The target, a metal-sensitive transcriptional regulator from Sulfobacillus acidophilus (possibly one domain of it), has the sequence: MDTEDRIVYWDDQEILNRLRRIEGQIRGVQQLVLKHETCRAILTQLSAVEGALRQVSRIVQTCSVAEALVEEAQFTEVDVSQIRETLKKVLKS

The starting design, a 78-residue minibinder, has the sequence: SKKEEIKALWSAVIYLLSRAVEKKEEGSEDGKKEAKTYLKIAKRKLKILEKILKEENGKSLDAAKILLEIVEEQLAKV

Here is the predicted structure of the unmutated complex.
């Protein structure tokens, strides 16, 4: 895999920081289970984990879309940068 | 040509998404309705694009499917 020649339109540290935060949230769920906290408390925390992971997945997916447009439709790097910014804004809703 | 048609459809989809974002950022109920309209049109074009890409064995077929899912999710939020 040739990652240094690819155009990557995400911030690696942003994704890694989000994943690190998710690791901490998962450890929190483990503690709720070990302490026999209520099912509602556990489900609330699990829902937060699911939401956080979905956001990471969508960020990676917008990069995948941008990469495909370069290959398929021959968009320029400037066009792709604008496309990715638009897709990020769509996700923020 | 099919390649030109694919590029034109992708360009139209991206423009429509940009317009939807712009109208949603206005924050008004009219803007939200306009944004929903742009998303619906983008959805229709993405379905056409998916059909053409499938017939032409186009490399951006997965990207069209991903973006269609994203657009459908945004429409479900009303």
């Amino acid at each position: 895999m040739d990652t240094e020649d690819r155009i990557v339109y995400w911030d690696d540290q942003e994704i890694l920081n989000r994943l690190r935060r998710i690791e901490g949230q998962i450890r929190g769920v483990q503690q709720l289970v070990l302490k026999h906290e209520t099912c509602r408390a556990i489900l609330t925390q699990l829902s937060a984990v699911e939401g956080a992971l979905r956001q990471v997945s969508r960020i990676v997916q917008t990069c995948s879309v941008a990469e495909a447009l370069v290959e398929e439709a021959q968009f320029t790097e400037v066009d792709v940068s604008q496309i990715r910014e638009t897709l990020k804004k769509v996700l923020k809703s | 040509s099919k390649k030109e048609e694919i590029k034109a459809l992708w360009s139209a989809v991206i423009y429509l998404l940009s317009r939807a974002v712009e109208k949603k950022e206005e924050g008004s109920e009219d803007g939200k309705k306009e944004a929903k309209t742009y998303l619906k049109i983008a959805k229709r074009k993405l379905k056409i694009l998916e059909k053409i890409l499938k017939e032409e064995n186009g490399k951006s077929l997965d990207a069209a499917k991903i973006l269609l899912e994203i657009v459908e999710e945004q429409l479900a939020k009303v």

The site is mostly helical, with a hydrophobic patch (target Val65, Leu69, Phe75, Ile83, Leu87, Val90 and Leu91) bordered by charged target residues such as Arg54, Arg58 and Glu72. The binder meets it with helices 1 and 3. All structures here are computed, and every effect on binding is a prediction drawn from them, not a measurement. Mutations are always in the binder, and each mutant is built on and compared with the running best.

The first mutant changes glutamate 56 to lysine, at a loop position with no lasting target contact. It is predicted to strengthen binding and becomes the running best. Lys56 also stays clear of the target, while binder Leu67 gains target Val65 and binder Lys7 loses target Ala73. The contacts offer no clear explanation.

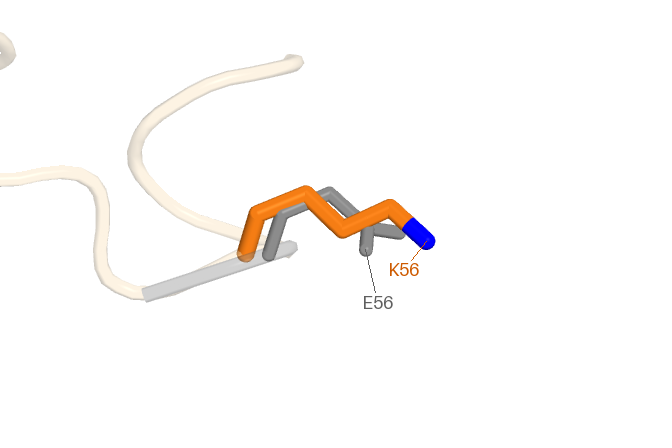
Glutamate 56 to lysine, with the old side chain gray and the new one orange; target residues, blue in close-ups, are too distant to appear. The close-ups each come from a single predicted structure, whose polar contacts are dashed; only those that persist from model to model count as bonds in the text.

In helix 3, the next mutant combines isoleucine 66 to valine, leucine 67 to threonine and lysine 77 to glutamine. Ile66 lies against target Gln61 and Val65, Leu67 against target Val65 and Leu87, and Lys77 grazes target Ser93. The set is predicted to weaken binding and is dropped. Val66 and Gln77 keep similar contacts, but Thr67 hardly reaches its partners, suggesting that a small polar residue underfills this hydrophobic spot.

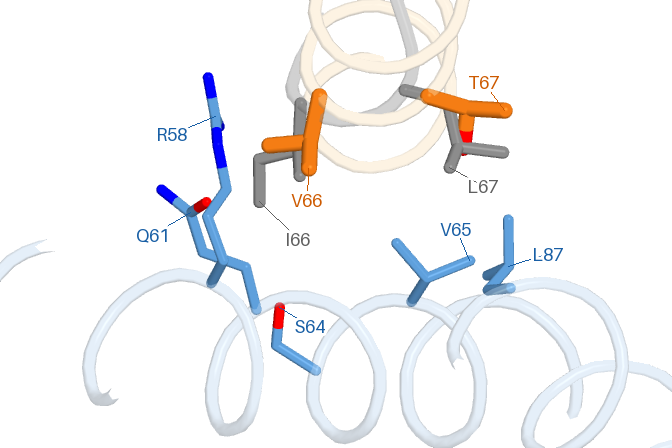
Isoleucine 66 to valine and leucine 67 to threonine, with target Arg58, Gln61, Ser64, Val65 and Leu87.

Isoleucine 66 to tyrosine alters the contact with target Gln61 and Val65 on its own. This mutation is predicted to weaken binding. Tyr66 keeps both partners, but binder Glu69 and Ile70 lose target Arg58, and binder Gln74 loses target Val90. Despite contacts gained elsewhere, the bulky ring may unseat helix 3.

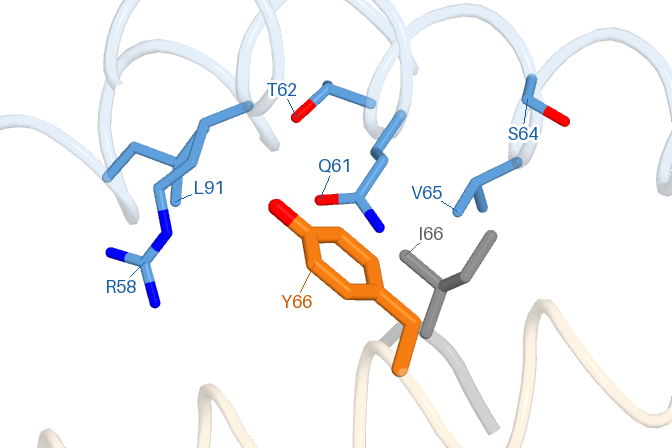
Isoleucine 66 to tyrosine, with target residues including Arg58, Gln61 and Val65.

Leucine 17 to arginine, in helix 1, is paired with serine 60 to threonine, in helix 3. Leu17 brushes target Thr86, Leu87 and Val90, and Ser60 hydrogen-bonds to target Glu72. The pair is predicted to weaken binding greatly. Arg17 meets target Val90, Thr60 touches target Ala68 and Glu72 without the hydrogen bonds, and binder Leu67 and Ile70 each lose a hydrophobic partner. A charge beside the hydrophobic patch is a plausible cost, though neither mutation is isolated.

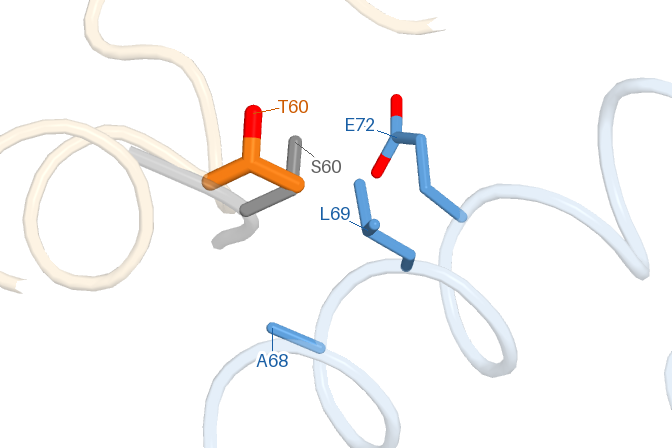
Serine 60 to threonine, with target Ala68, Leu69 and Glu72.

Isoleucine 14 to phenylalanine and alanine 20 to phenylalanine both fall in helix 1, where Ile14 touches target Ile83 and Ala20 has no regular partner. Together they are predicted to strengthen binding, and both are carried forward. Phe14 spans target Leu69, Ile83 and Leu87, while Phe20 reaches target Val90 and Ser93. Either ring, or both, probably helps by covering more nonpolar surface.

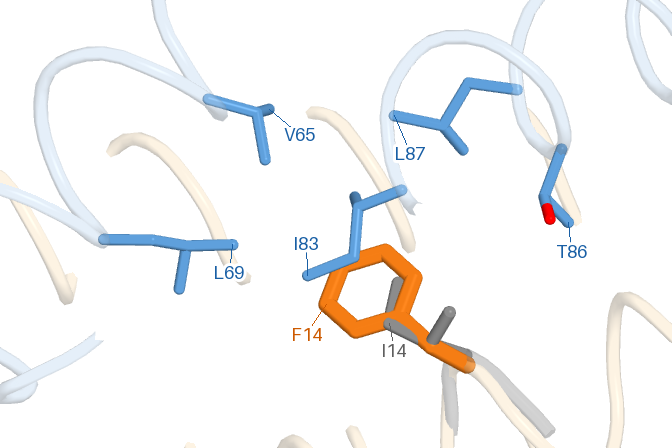
Isoleucine 14 to phenylalanine, with target Val65, Leu69, Ile83, Thr86 and Leu87.

Next come serine 18 to tyrosine, lysine 24 to asparagine and lysine 59 to tryptophan. The first two positions skim target Thr86 and Ser93, respectively; Lys59, in helix 3, contacts target Ala68 and Glu72 and forms a salt bridge with target Glu71. Predicted binding is essentially unchanged, so the running best stands. Trp59 trades the salt bridge for broader contact that includes target Glu67, perhaps an even exchange.

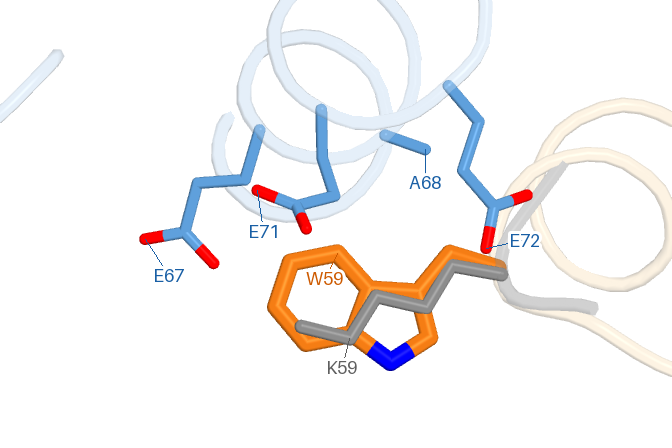
Lysine 59 to tryptophan, with target Glu67, Ala68, Glu71 and Glu72.

Another mutant joins tryptophan 10 to phenylalanine, serine 11 to asparagine and glutamate 69 to serine. Trp10 rests on target Leu69 and Phe75, Ser11 grazes that same Phe75, and Glu69 forms a salt bridge with target Arg58. The combination is predicted to strengthen binding and becomes the running best. Phe10 keeps both partners, Asn11 meets target Phe75 more fully, and Ser69 hydrogen-bonds to target Arg58. A closer fit around Phe75 may be responsible, but the credit cannot be divided.

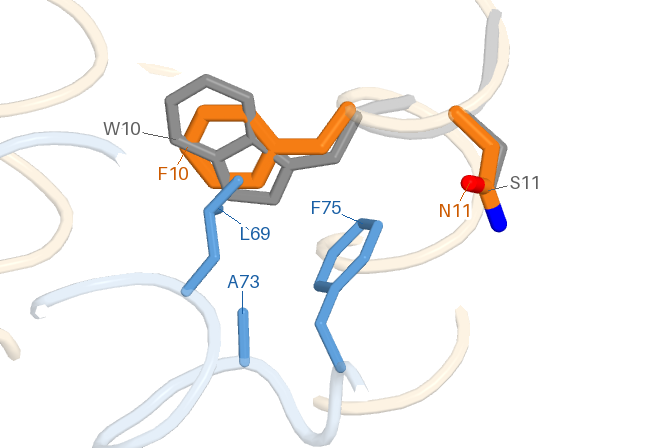
Tryptophan 10 to phenylalanine and serine 11 to asparagine, with target Leu69, Ala73 and Phe75.

Phenylalanine 10 to isoleucine revisits the contact with target Leu69 and Phe75, alongside asparagine 57 to glutamate, at a loop position with no stable partner. This mutant is predicted to weaken binding sharply. Ile10 retains both neighbors and Glu57 finds none, but binder Lys7 and Lys77 lose their hydrogen bonds to the target backbone. The site may prefer a flat ring at position 10, although the added negative charge could also matter.

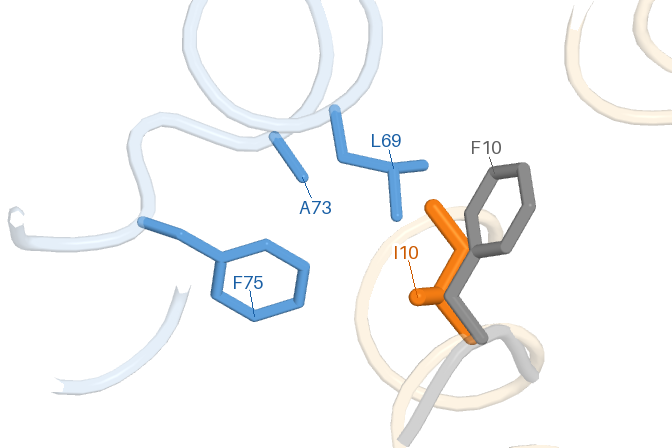
Phenylalanine 10 to isoleucine, with target Leu69, Ala73 and Phe75.

Lysine 3 to methionine, alanine 8 to glycine and asparagine 57 to glycine are tested together. Only Lys3, near the start of helix 1, touches the target, at Gln74. Predicted binding holds steady, and none is kept. Met3 adds target Ala73, apparently too peripheral a contact to matter.

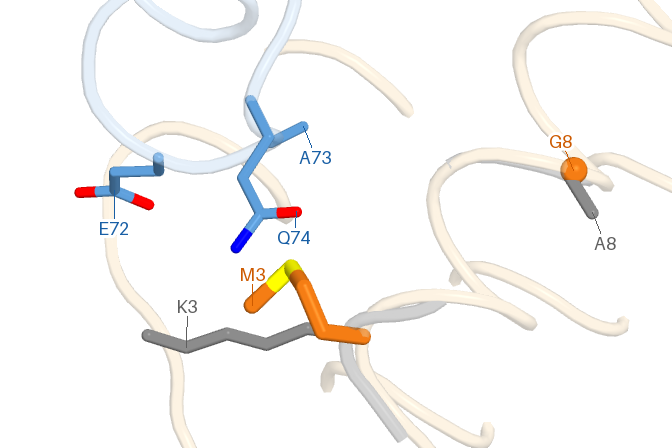
Lysine 3 to methionine and alanine 8 to glycine, with target Glu72, Ala73 and Gln74.

Isoleucine 66 to valine returns with leucine 67 to phenylalanine. The old residues share target Val65 and also touch target Gln61 and Leu87, respectively. The result is predicted to weaken binding substantially. Both replacements keep these partners, but binder Phe14 loses target Leu87, so the two rings may compete for space. A contribution from Val66 cannot be excluded.

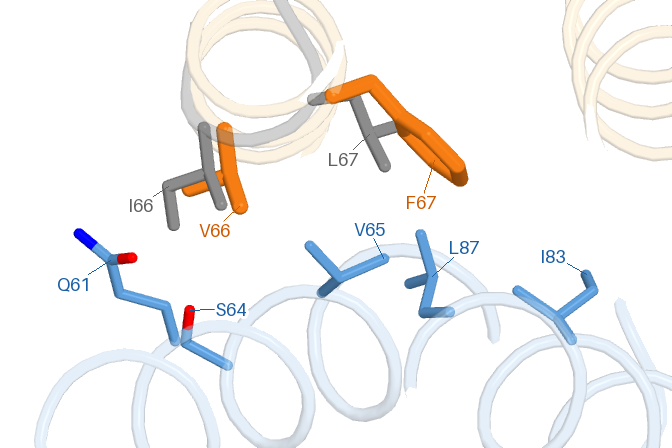
Isoleucine 66 to valine and leucine 67 to phenylalanine, with target Gln61, Ser64, Val65, Ile83 and Leu87.

Leucine 17 to phenylalanine enlarges a residue that now sits against target Val90. There is little predicted effect, and leucine stays. Phe17 adds target Leu87, which binder Phe14 and Leu67 may already cover well enough.

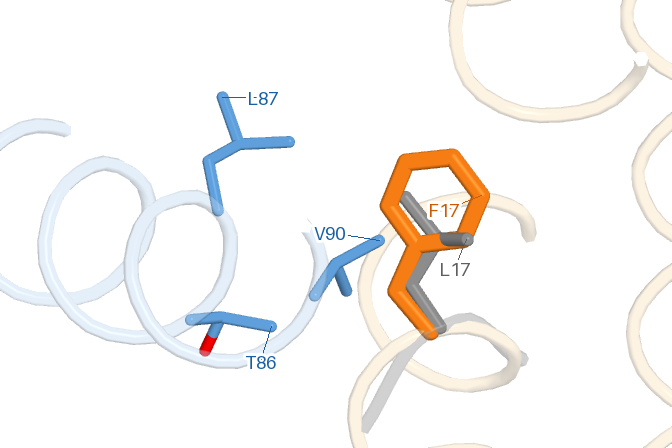
Leucine 17 to phenylalanine, with target Thr86, Leu87 and Val90.

Serine 60 to leucine replaces the residue hydrogen-bonded to target Glu72. With it come glutamate 25 to alanine in helix 1, and lysine 32 to arginine and lysine 40 to glutamate in helix 2, all away from the interface. The mutant is predicted to strengthen binding, and all four mutations enter the running best. Leu60 lies across target Ala68, Leu69, Glu72 and Ala73, more than threonine reached. This coverage plausibly outweighs the lost hydrogen bonds, though the distant mutations may contribute.

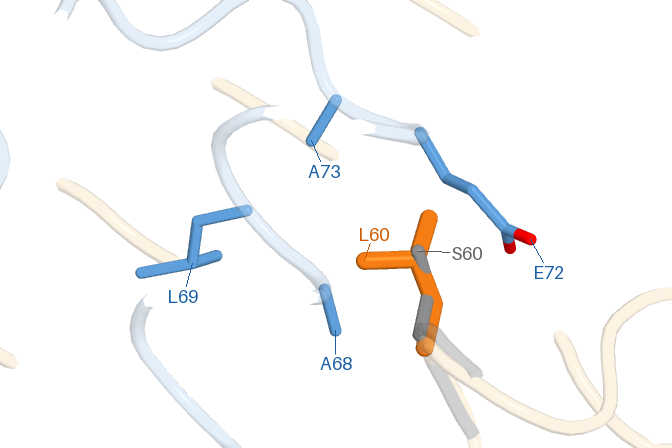
Serine 60 to leucine, with target Ala68, Leu69, Glu72 and Ala73.

Lysine 3 to methionine, lysine 7 to arginine and arginine 19 to leucine all alter helix 1. Of these, only Lys7 now engages the target, touching Phe75 and hydrogen-bonding to the Gln74 backbone. Predicted binding scarcely moves, and the set is dropped. Met3 and Arg7 both reach target Ala73, but Arg7 otherwise does much the same job as lysine.

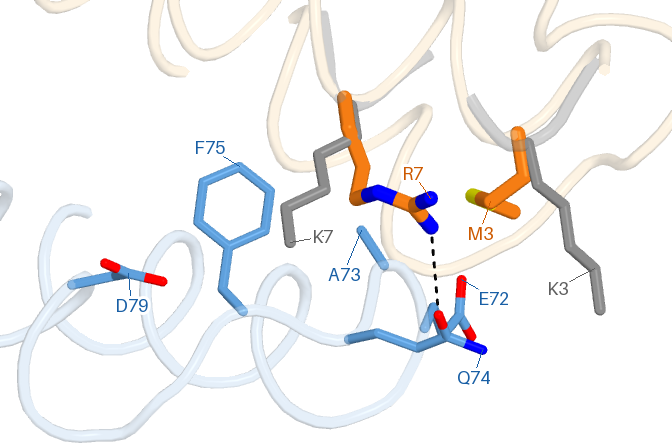
Lysine 7 to arginine and lysine 3 to methionine, with target Glu72, Ala73, Gln74, Phe75 and Asp79.

Leucine 17 to phenylalanine, beside target Val90, is next paired with tyrosine 38 to histidine, off the interface in helix 2. The pair is predicted to be about neutral and is not retained. Phe17 again adds target Leu87 without evident benefit.

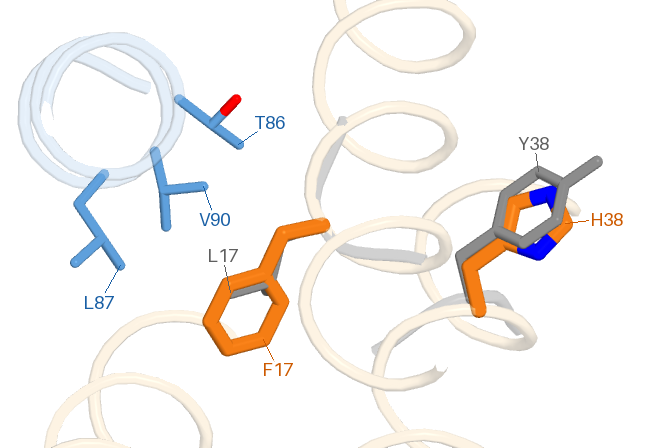
Leucine 17 to phenylalanine and tyrosine 38 to histidine, with target Thr86, Leu87 and Val90.

Lysine 7 to arginine, by target Gln74 and Phe75, is combined with serine 18 to glutamate, which replaces a faint contact with target Thr86. Binding is predicted to stay level. Arg7 keeps both partners, while Glu18 hydrogen-bonds to target Thr86 and forms a salt bridge with target Lys89.

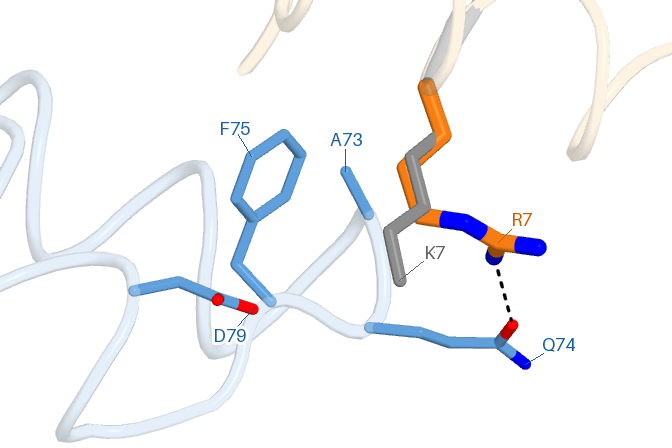
Lysine 7 to arginine, with target Ala73, Gln74, Phe75 and Asp79.

Lysine 47 to glutamate and lysine 51 to glutamate reverse two helix 2 charges that make no persistent target contact. The prediction shows no real change. Neither glutamate reaches the target, which probably explains it.

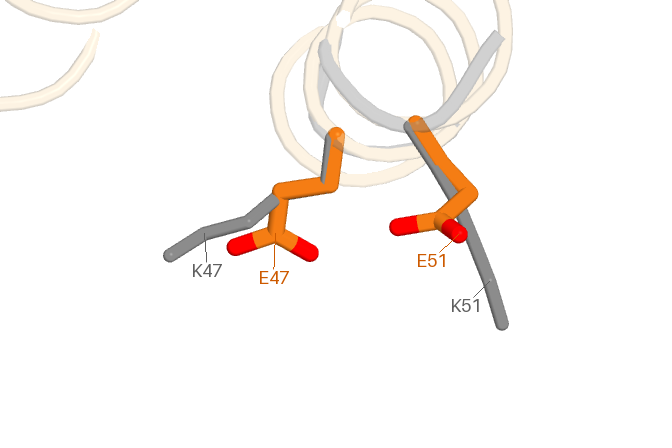
Lysine 47 to glutamate and lysine 51 to glutamate, with no target residue near enough to draw.

Serine 18 to glutamate is then tested alone, at the light contact with target Thr86. Predicted binding remains about the same, and serine stays. The bonds to target Thr86 and Lys89 reappear, but such edge interactions may only repay the cost of displacing water.

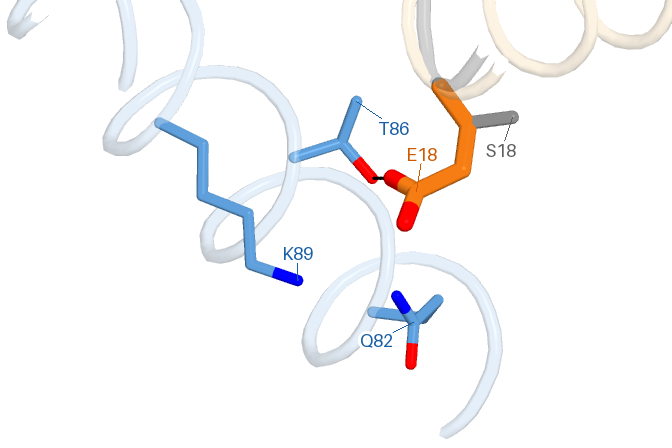
Serine 18 to glutamate, with target Gln82, Thr86 and Lys89.

Lysine 7 to arginine, at target Gln74 and Phe75, is joined to leucine 17 to phenylalanine, at target Val90. No appreciable change is predicted. Arg7 gains target Ala73 but lacks the hydrogen bond, and Phe17 adds target Leu87; the larger side chains seem merely tolerated.

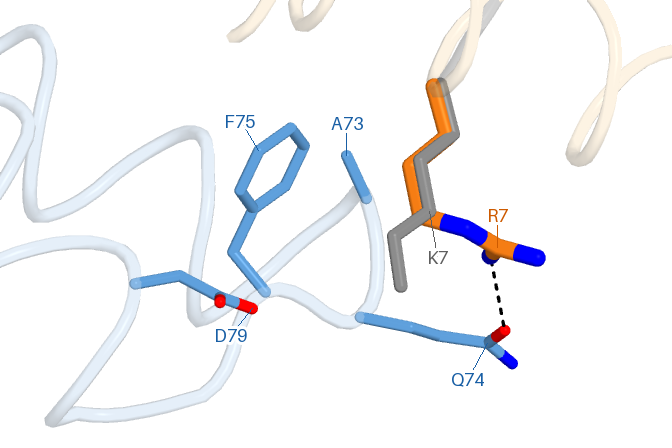
Lysine 7 to arginine, with target Ala73, Gln74, Phe75 and Asp79.

Glutamate 4 to alanine and lysine 51 to glutamate change noncontacting positions in helices 1 and 2. Predicted binding is comparable to that of the running best, which stands. Neither replacement engages the target, and a backbone hydrogen bond gained between binder Leu60 and target Glu72 brings no apparent advantage.

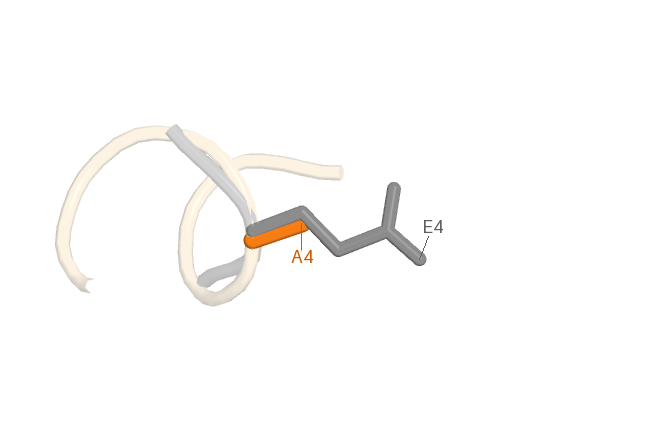
Glutamate 4 to alanine, with no target residue near enough to draw.

The overall best is the mutant that introduced Leu60. It differs from the start at binder Phe10, Asn11, Phe14, Phe20, Ala25, Arg32, Glu40, Lys56, Leu60 and Ser69, has a confidently modeled interface, and is predicted to bind far more strongly.

Its sequence is: SKKEEIKALFNAVFYLLSRFVEKKAEGSEDGRKEAKTYLEIAKRKLKILEKILKEKNGKLLDAAKILLSIVEEQLAKV

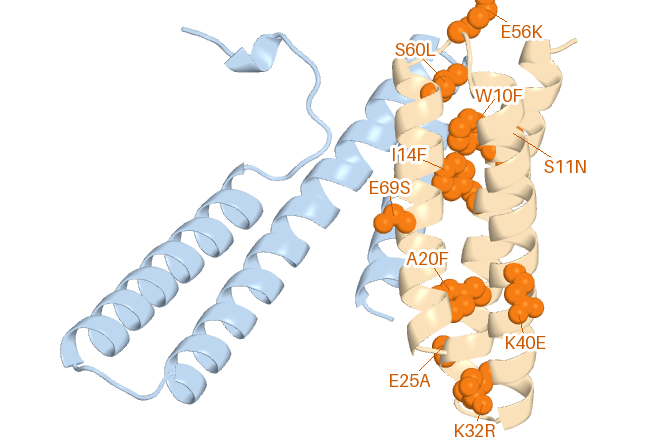
The final complex, with the target pale blue, the binder pale orange and side chains that differ from the start as orange spheres.

The predictions favor a binder that covers the target's hydrophobic patch with well-fitted side chains, although most were tested in combination. On helix 1, they favor phenylalanine at 10 against target Leu69 and Phe75, at 14 against target Leu69, Ile83 and Leu87, and at 20 against target Val90, with leucine or phenylalanine at 17. On helix 3, they favor aliphatic residues: leucine at 60 over target Ala68 to Ala73, and isoleucine at 66 and leucine at 67 around target Val65. At the rim of the model, binder Ser69 and Glu73 engage target Arg58, and binder Lys7, Gln74 and Lys77 hydrogen-bond to the target backbone; an extra salt bridge from position 18 adds little. The predictions disfavor tyrosine at 66 and, less separably, valine at 66, threonine or phenylalanine at 67, isoleucine at 10 with glutamate at 57, and arginine at 17 with threonine at 60.